# Fitting a nanobody to a Faecalicoccus tail assembly chaperone

A surface that mixes greasy and charged side chains poses a double problem: a binder must shield the hydrophobic groups from water without burying polar ones that have no partner. The target here, a tail assembly chaperone from Faecalicoccus, presents such a surface across its helices and loops.

Target sequence: MKAIELTINGEVYKLVAGFGFLREINSKAKVQLDDIKQEKKVGMTLYFASLIDGDVEALADVIDMLNKGQTPRLKRSDVEDYIVDDDTDIDALFKTVIDFLSQANVSKKAMETLRGTMDQSKANQ

Starting nanobody sequence: QVQLQESGGGLVQPGGSLRLSCAASGSILSFGVMGWYRQPPGKQREWVATIIVTGNTYYADSVKGRFAISRDNAKNTVYLQMNDLKPEDTAVYYCNATRVYSTSWGQGTQVTVSS

Computed backbone of the complex, before any changes:
Amino acid sequence: MKAIELTINGEVYKLVAGFGFLREINSKAKVQLDDIKQEKKVGMTLYFASLIDGDVEALADVIDMLNKGQTPRLKRSDVEDYIVDDDTDIDALFKTVIDFLSQANVSKKAMETLRGTMDQSKANQ
Amino acid sequence: QVQLQESGGGLVQPGGSLRLSCAASGSILSFGVMGWYRQPPGKQREWVATIIVTGNTYYADSVKGRFAISRDNAKNTVYLQMNDLKPEDTAVYYCNATRVYSTSWGQGTQVTVSS
């Protein structure tokens, strides 16, 4: 299982991209997309599109889900405070999370497809 | 906030075709899911079609084979091609765009199928 470490306020937290993460991210998106009668799970696509677009709420949610089940457990409020802190390199934080998801087996194919679609759209502008 | 505006509705005879457009006031790239819904006279709004940013499409059984949804990210527009129209397709058609924390809806465009 692939994992990385994230340091927030001097504490080291483990981020793990496993099947637990996969099930949770898809469960959250399924609730928000109940209108689709198909049994497709679009949660990674929905969250990753927001993450790549620079949505800090999506960043906080994804970090929280990646740390779920790990010790120490990151408080959601600590992630939010870290994100809003002016001293935080927010671009580096986005890059760390996006690069991890682009390399992790459970998420890399979804990330590759989405980034290819977004890059192609920018080129056509 | 992205604003959505539908167009292309009108009066058409059974068997005819219409193409609806849903123009966004800004980028639709972060809206991972976009779709069309319709509200027939005196009925609740019902799902018609969905397109995912990756290109996958899904349809209600009542419109499969007759309707085609597509998206043009460069033009920030989603389309609904409606063929072989029937009187039961008469409705106000709404587009929507969904990202993780919000859904945007258009104001709707009337489609009337009548002989």

All structures and outcomes here are computed from predicted complexes and their interfaces, not measured. Residues are numbered sequentially along each chain, without an antibody numbering scheme. Mutations are always in the binder, and each candidate is built on and compared with the best design so far.

## The binding loops against the target's helices

The first candidate combines Ser30Ile in CDR1 with Tyr101Pro in CDR3, and its predicted affinity is lower. Originally, Ser30 hydrogen-bonds to target Asp53, while Tyr101 bonds to target Asp61 and the backbone of Glu57. Neither new side chain can donate such bonds, a plausible cost, though the mutant cannot be placed reliably on the target.

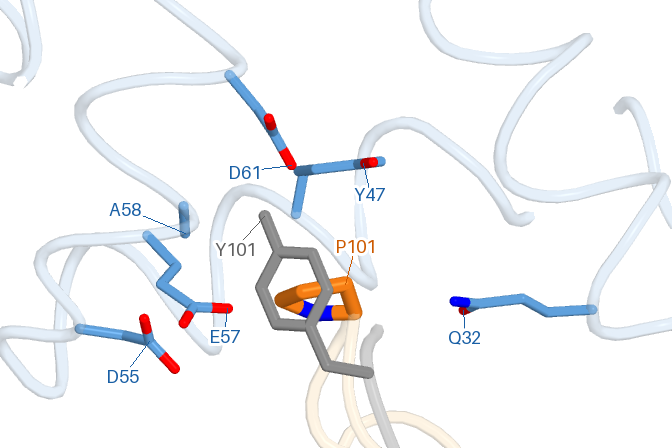
Tyr101Pro near target Glu57 and Asp61, with the old side chain gray, the new one orange and target residues blue. Dashes in these pictures mark polar contacts in a single prediction; only those that persist from model to model count as bonds in the text.

Val33Trp with Val53Ser is expected to give a much weaker binder. The two valines rest against target Leu33 and Leu114, respectively. Tryptophan may be too bulky and serine too polar to replace them, but there is no dependable model of the new contacts.

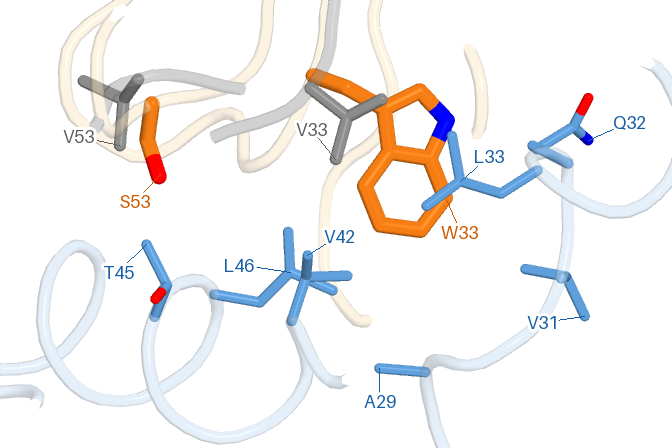
Val33Trp and Val53Ser, with target Leu33, Val42 and Leu46.

Ser30Tyr, Val33Pro and Tyr101Trp together reduce predicted binding. They replace the binder's partners for target Asp53, Leu33 and Asp61 all at once. The resulting binding mode is uncertain, so no single mutation can be blamed.

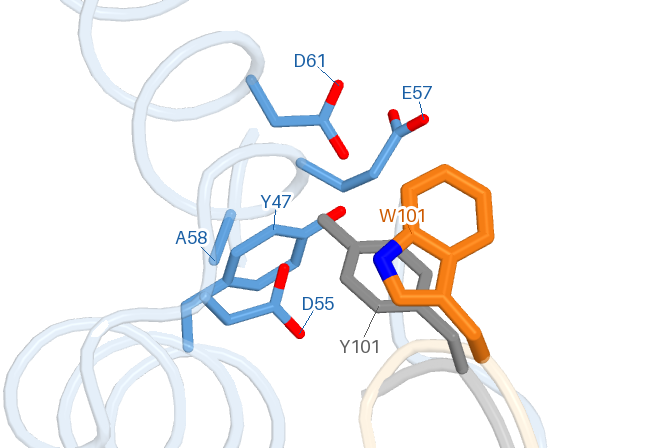
Tyr101Trp beside target Glu57, Ala58 and Asp61.

With Arg99Ser and Tyr101Gly, predicted affinity falls. Arg99 only grazes target Gln32, Leu46 and Ser50, whereas Tyr101 lies against target Glu57 and Ala58. Removing the ring probably sacrifices that packing, although the new arrangement is unresolved.

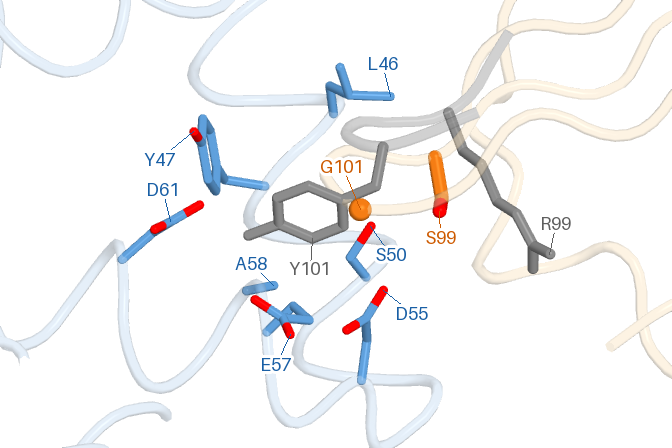
Tyr101Gly and Arg99Ser, with target Leu46, Ser50 and Asp61.

A candidate carrying Leu29Gly, Gly32Phe and Val33Ile is expected to bind more weakly. Binder Leu29 and Gly32 make only glancing contacts, the latter with target Leu46, and Val33 meets target Leu33. The added bulk might crowd this patch, but the modelled complex is too uncertain to tell.

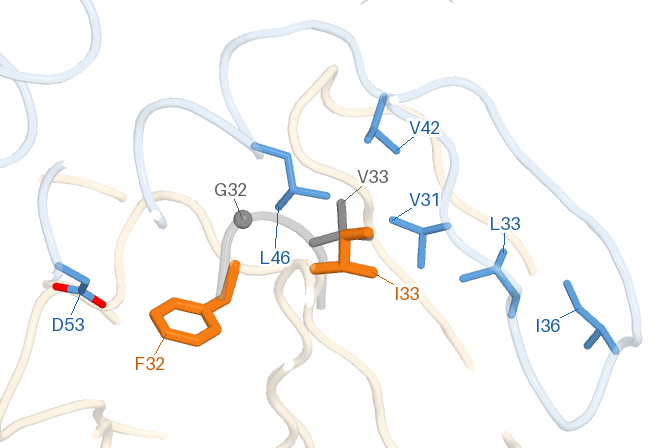
Val33Ile and Gly32Phe, with target Leu33, Val42 and Leu46.

Changing CDR3 through Thr98Leu, Arg99His and Tyr101Val lowers predicted affinity. Thr98 originally leans on target Leu33, and valine cannot reproduce the hydrogen bonds of Tyr101's side chain. Without a trustworthy placement of the mutant, the cause remains open.

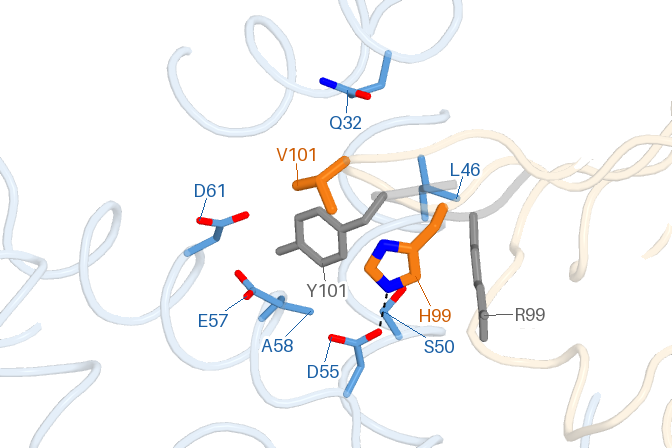
Tyr101Val and Arg99His, with target Gln32, Glu57 and Asp61.

Pairing Val100Pro with Tyr101Arg improves predicted binding. Pro100 keeps valine's contacts with target Leu46 and Tyr47 and adds target Ser50. Arg101 forms a salt bridge with target Asp61, though it also approaches the positive target Arg76. Backbone hydrogen bonding to target Gln32 passes from binder position 100 to Arg99 and Arg101.

Charge pairing and a stiffer loop may both help, apparently outweighing the loss of Ser30's bond to target Asp53 and Val53's contact with target Leu114. Both mutations are carried forward.

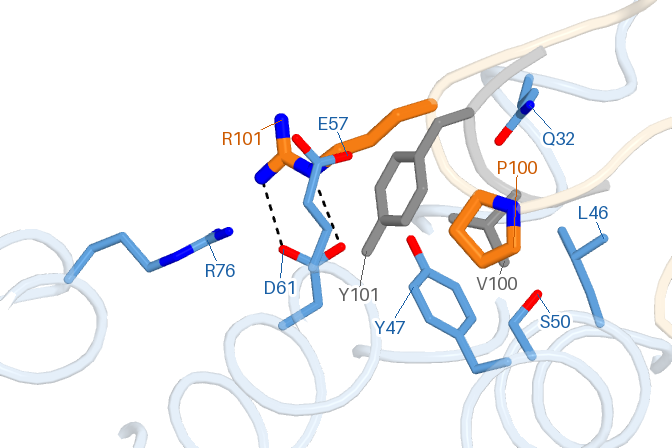
Tyr101Arg and Val100Pro among target Gln32, Leu46, Tyr47, Asp61 and Arg76.

## The helix around target Leu46 and its neighboring loop

Gly32Pro, on its own, raises predicted affinity. Where glycine merely brushes target Thr45, Leu46 and Ala49, proline sits snugly against them, and binder Ser30 regains its hydrogen bond to target Asp53. The compact ring probably fills a shallow space while restraining CDR1. The earlier phenylalanine may have been too large here, though it came with other mutations. Pro32 joins the best design so far.

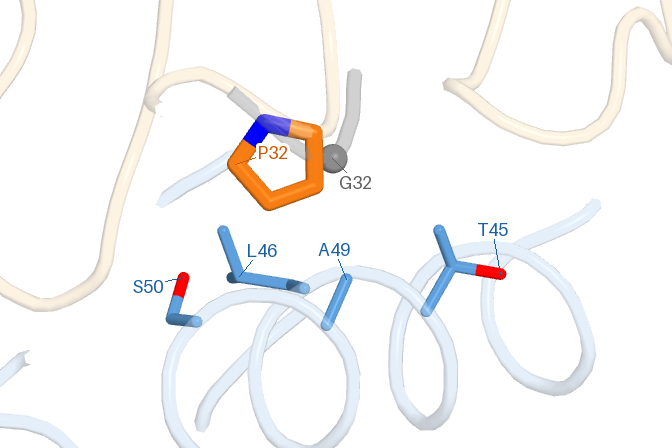
Gly32Pro facing target Thr45, Leu46 and Ala49.

Predicted binding drops sharply with Thr50Asn. Threonine's packing against target Ile36 gives way to a hydrogen bond with target Gln38, and binder Trp47 loses contact with target Asp35. A new hydrogen bond must compete with water, so it may not repay the lost packing.

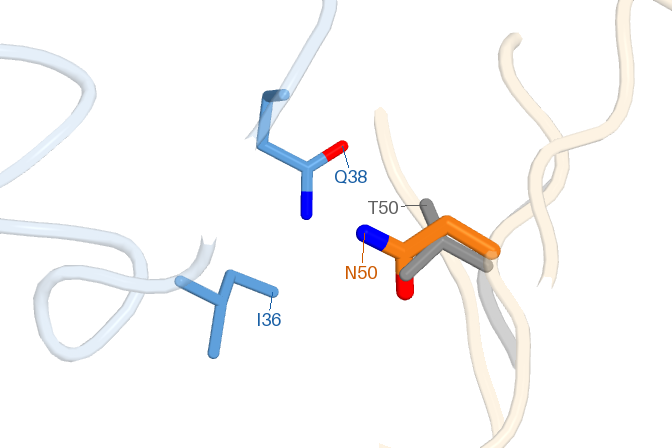
Thr50Asn beside target Ile36 and Gln38.

The Ile52Pro candidate is expected to be a weaker binder. Isoleucine spans target Val42 and Thr45, while proline reaches only Val42. Reduced coverage of the helix is a likely cost, despite a new bond from binder Thr103 to target Gln32.

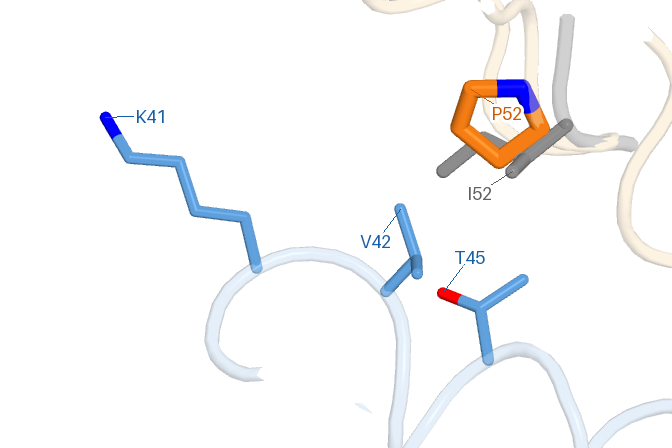
Ile52Pro near target Lys41, Val42 and Thr45.

Ser30Ile with Pro100Tyr makes predicted affinity much lower. Ile30 trades the bond to target Asp53 for contact with target Leu114 and Met118. Tyr100 bonds to target Asp61 but leaves target Leu46, and binder Thr98 loses its packing against target Gln32 and Leu33. The new contacts seem to be worth less than those they displace.

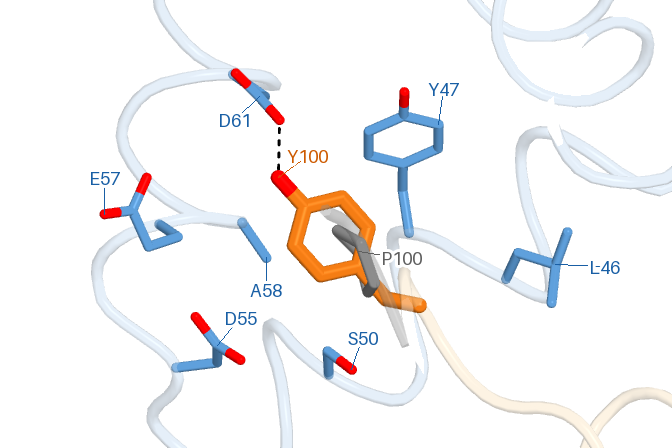
Pro100Tyr with target Leu46, Tyr47 and Asp61.

## The C-terminal helix and the charged patch at target Asp61

Leu29Val, Val53Leu and Thr98Val yield a candidate expected to bind more strongly. Val29 keeps contact with target Ser121 and adds target Met118. Leu53 settles against target Thr117 and Met118, whereas the shorter valine only skimmed the surface. Val98 retains contact with target Leu33, now without a hydroxyl group. Better burial of the methionine is a reasonable explanation, though no mutation is tested alone. All three are kept.

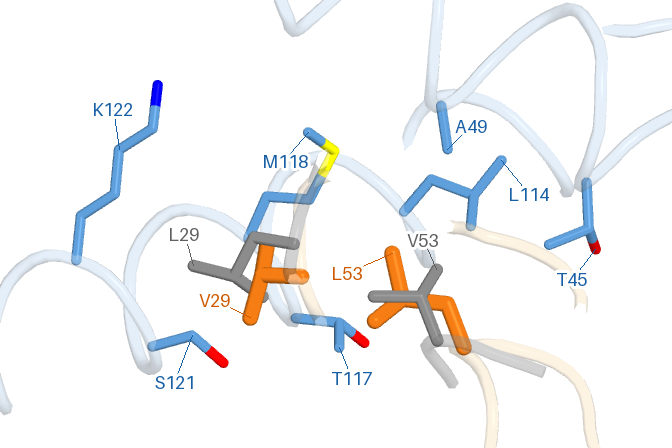
Leu29Val and Val53Leu near target Thr117, Met118 and Ser121.

Combining Val33Phe and Arg101Lys reduces predicted binding. Phe33 adds contacts with target Ile36 and Thr45, but binder Ile52 loses target Lys41 and Val42, and binder Val29 loses target Met118. Lys101 preserves the salt bridge to target Asp61 while giving up packing against target Arg76. The larger ring may displace its neighbors, or lysine may fit less well than arginine.

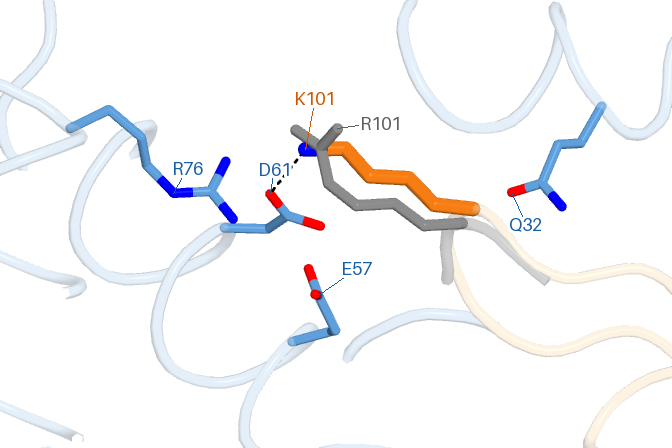
Arg101Lys beside target Gln32, Asp61 and Arg76.

For Ile52Phe, Leu53Arg and Arg101His together, predicted affinity is far lower. Phe52 lacks isoleucine's contact with target Lys41, and Arg53 leaves target Thr117 and Met118 for a salt bridge with target Asp53. His101 holds target Asp61 by a hydrogen bond instead of a salt bridge. The nanobody shifts, and its Val29 and Ser30 lose their interactions, suggesting that a new charge pair cannot offset such widespread disruption.

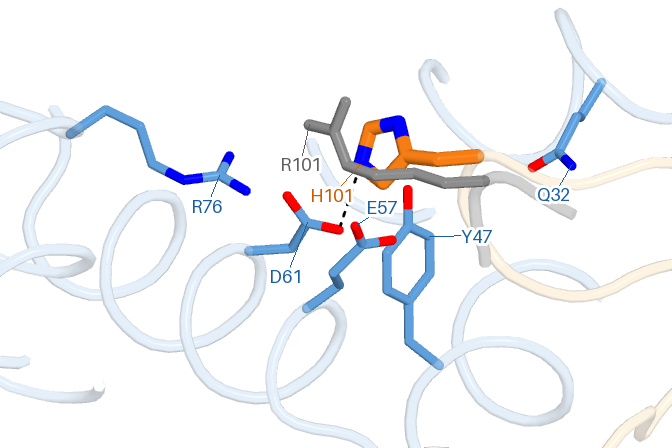
Arg101His with target Gln32, Glu57, Asp61 and Arg76.

## The edges of CDR1 and CDR2

Ser27Ala lowers predicted affinity. Serine lightly touches target Gln125, and alanine has no persistent partner. Binder Val29 also loses target Met118, which suggests an indirect effect on the loop, but the local contacts explain little.

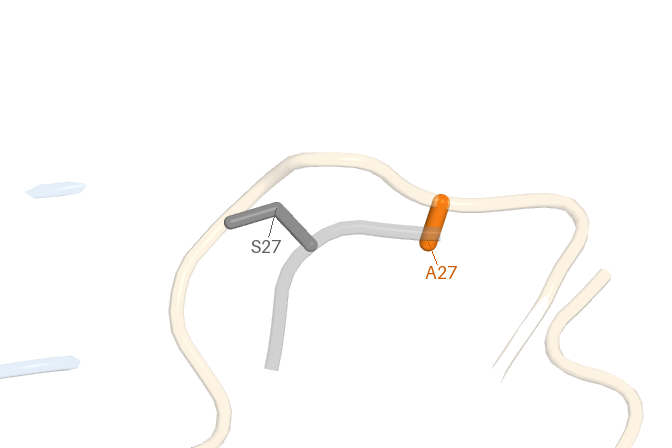
Ser27Ala, with the old binder overlaid on the new pose and no target residue near enough to draw.

The candidate with Ile52Leu, Tyr58Gln and Arg99Tyr is expected to be a far weaker binder. Leu52 keeps isoleucine's partners, but Gln58 exchanges target Glu39 and Val42 for target Ile36 and the backbone of Lys37. Tyr99 loses the backbone bond to target Gln32. Hydrogen bonds from binder Ser30 and Asn73 to target Asp53 and Ser121 also disappear, so the cost may be spread across the interface.

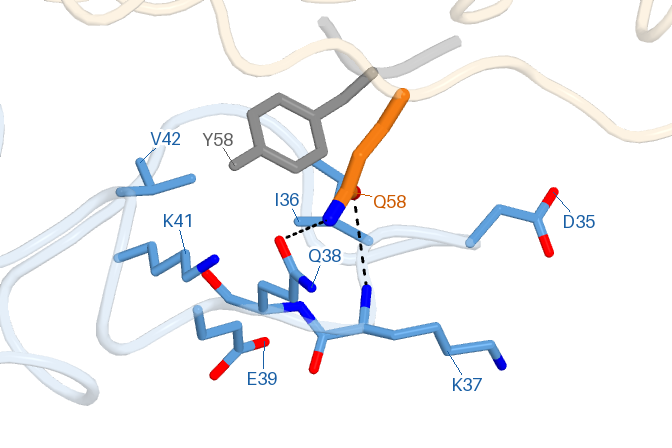
Tyr58Gln near target Ile36, Lys37, Glu39 and Val42.

Ile52Asn, Asn56Asp and Tyr58Asn greatly reduce predicted binding. Asp56 turns a faint contact with target Lys41 into a salt bridge, but Asn52 retains only target Thr45, and Asn58 moves to target Lys40. Neither asparagine covers target Val42, and a salt bridge is probably poor compensation for that hydrophobic packing.

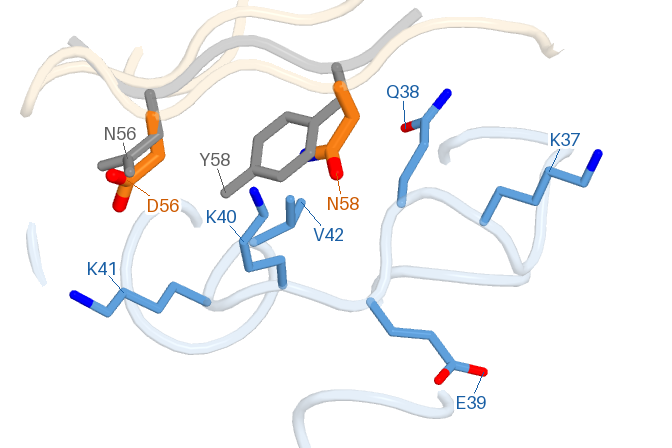
Tyr58Asn and Asn56Asp, with target Glu39, Lys40, Lys41 and Val42.

## The whole interface

The best design overall carries Leu29Val, Gly32Pro, Val53Leu, Thr98Val, Val100Pro and Tyr101Arg, and its predicted affinity is far higher than that of the starting nanobody. Its interface is modelled with confidence, though real binding remains untested.

Final sequence: QVQLQESGGGLVQPGGSLRLSCAASGSIVSFPVMGWYRQPPGKQREWVATIILTGNTYYADSVKGRFAISRDNAKNTVYLQMNDLKPEDTAVYYCNAVRPRSTSWGQGTQVTVSS

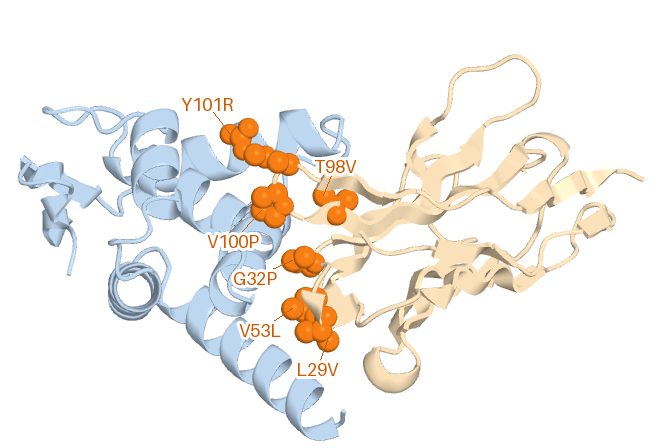
The final complex, with the target pale blue, the binder pale orange and side chains that differ from the start as orange spheres.

The predictions favor compact nonpolar side chains at the center: binder prolines at 32 and 100 around target Leu46, and valines at 33 and 98 against target Leu33. Further out, they favor hydrophobic cover for target Val42 from binder Ile52 and Tyr58, and for target Met118 from binder Val29 and Leu53.

The preferred polar contacts join binder Arg101 to target Asp61, binder Ser30 to target Asp53, binder Asn73 to target Ser121, and the CDR3 backbone to target Gln32. Single mutations support binder Ser27, Pro32, Thr50 and Ile52 most directly, while the other preferences rest on combined changes or modelled contacts.

The predictions argue against aromatic bulk at binder positions 32, 33 and 100, and against giving up established packing to gain an isolated hydrogen bond or salt bridge.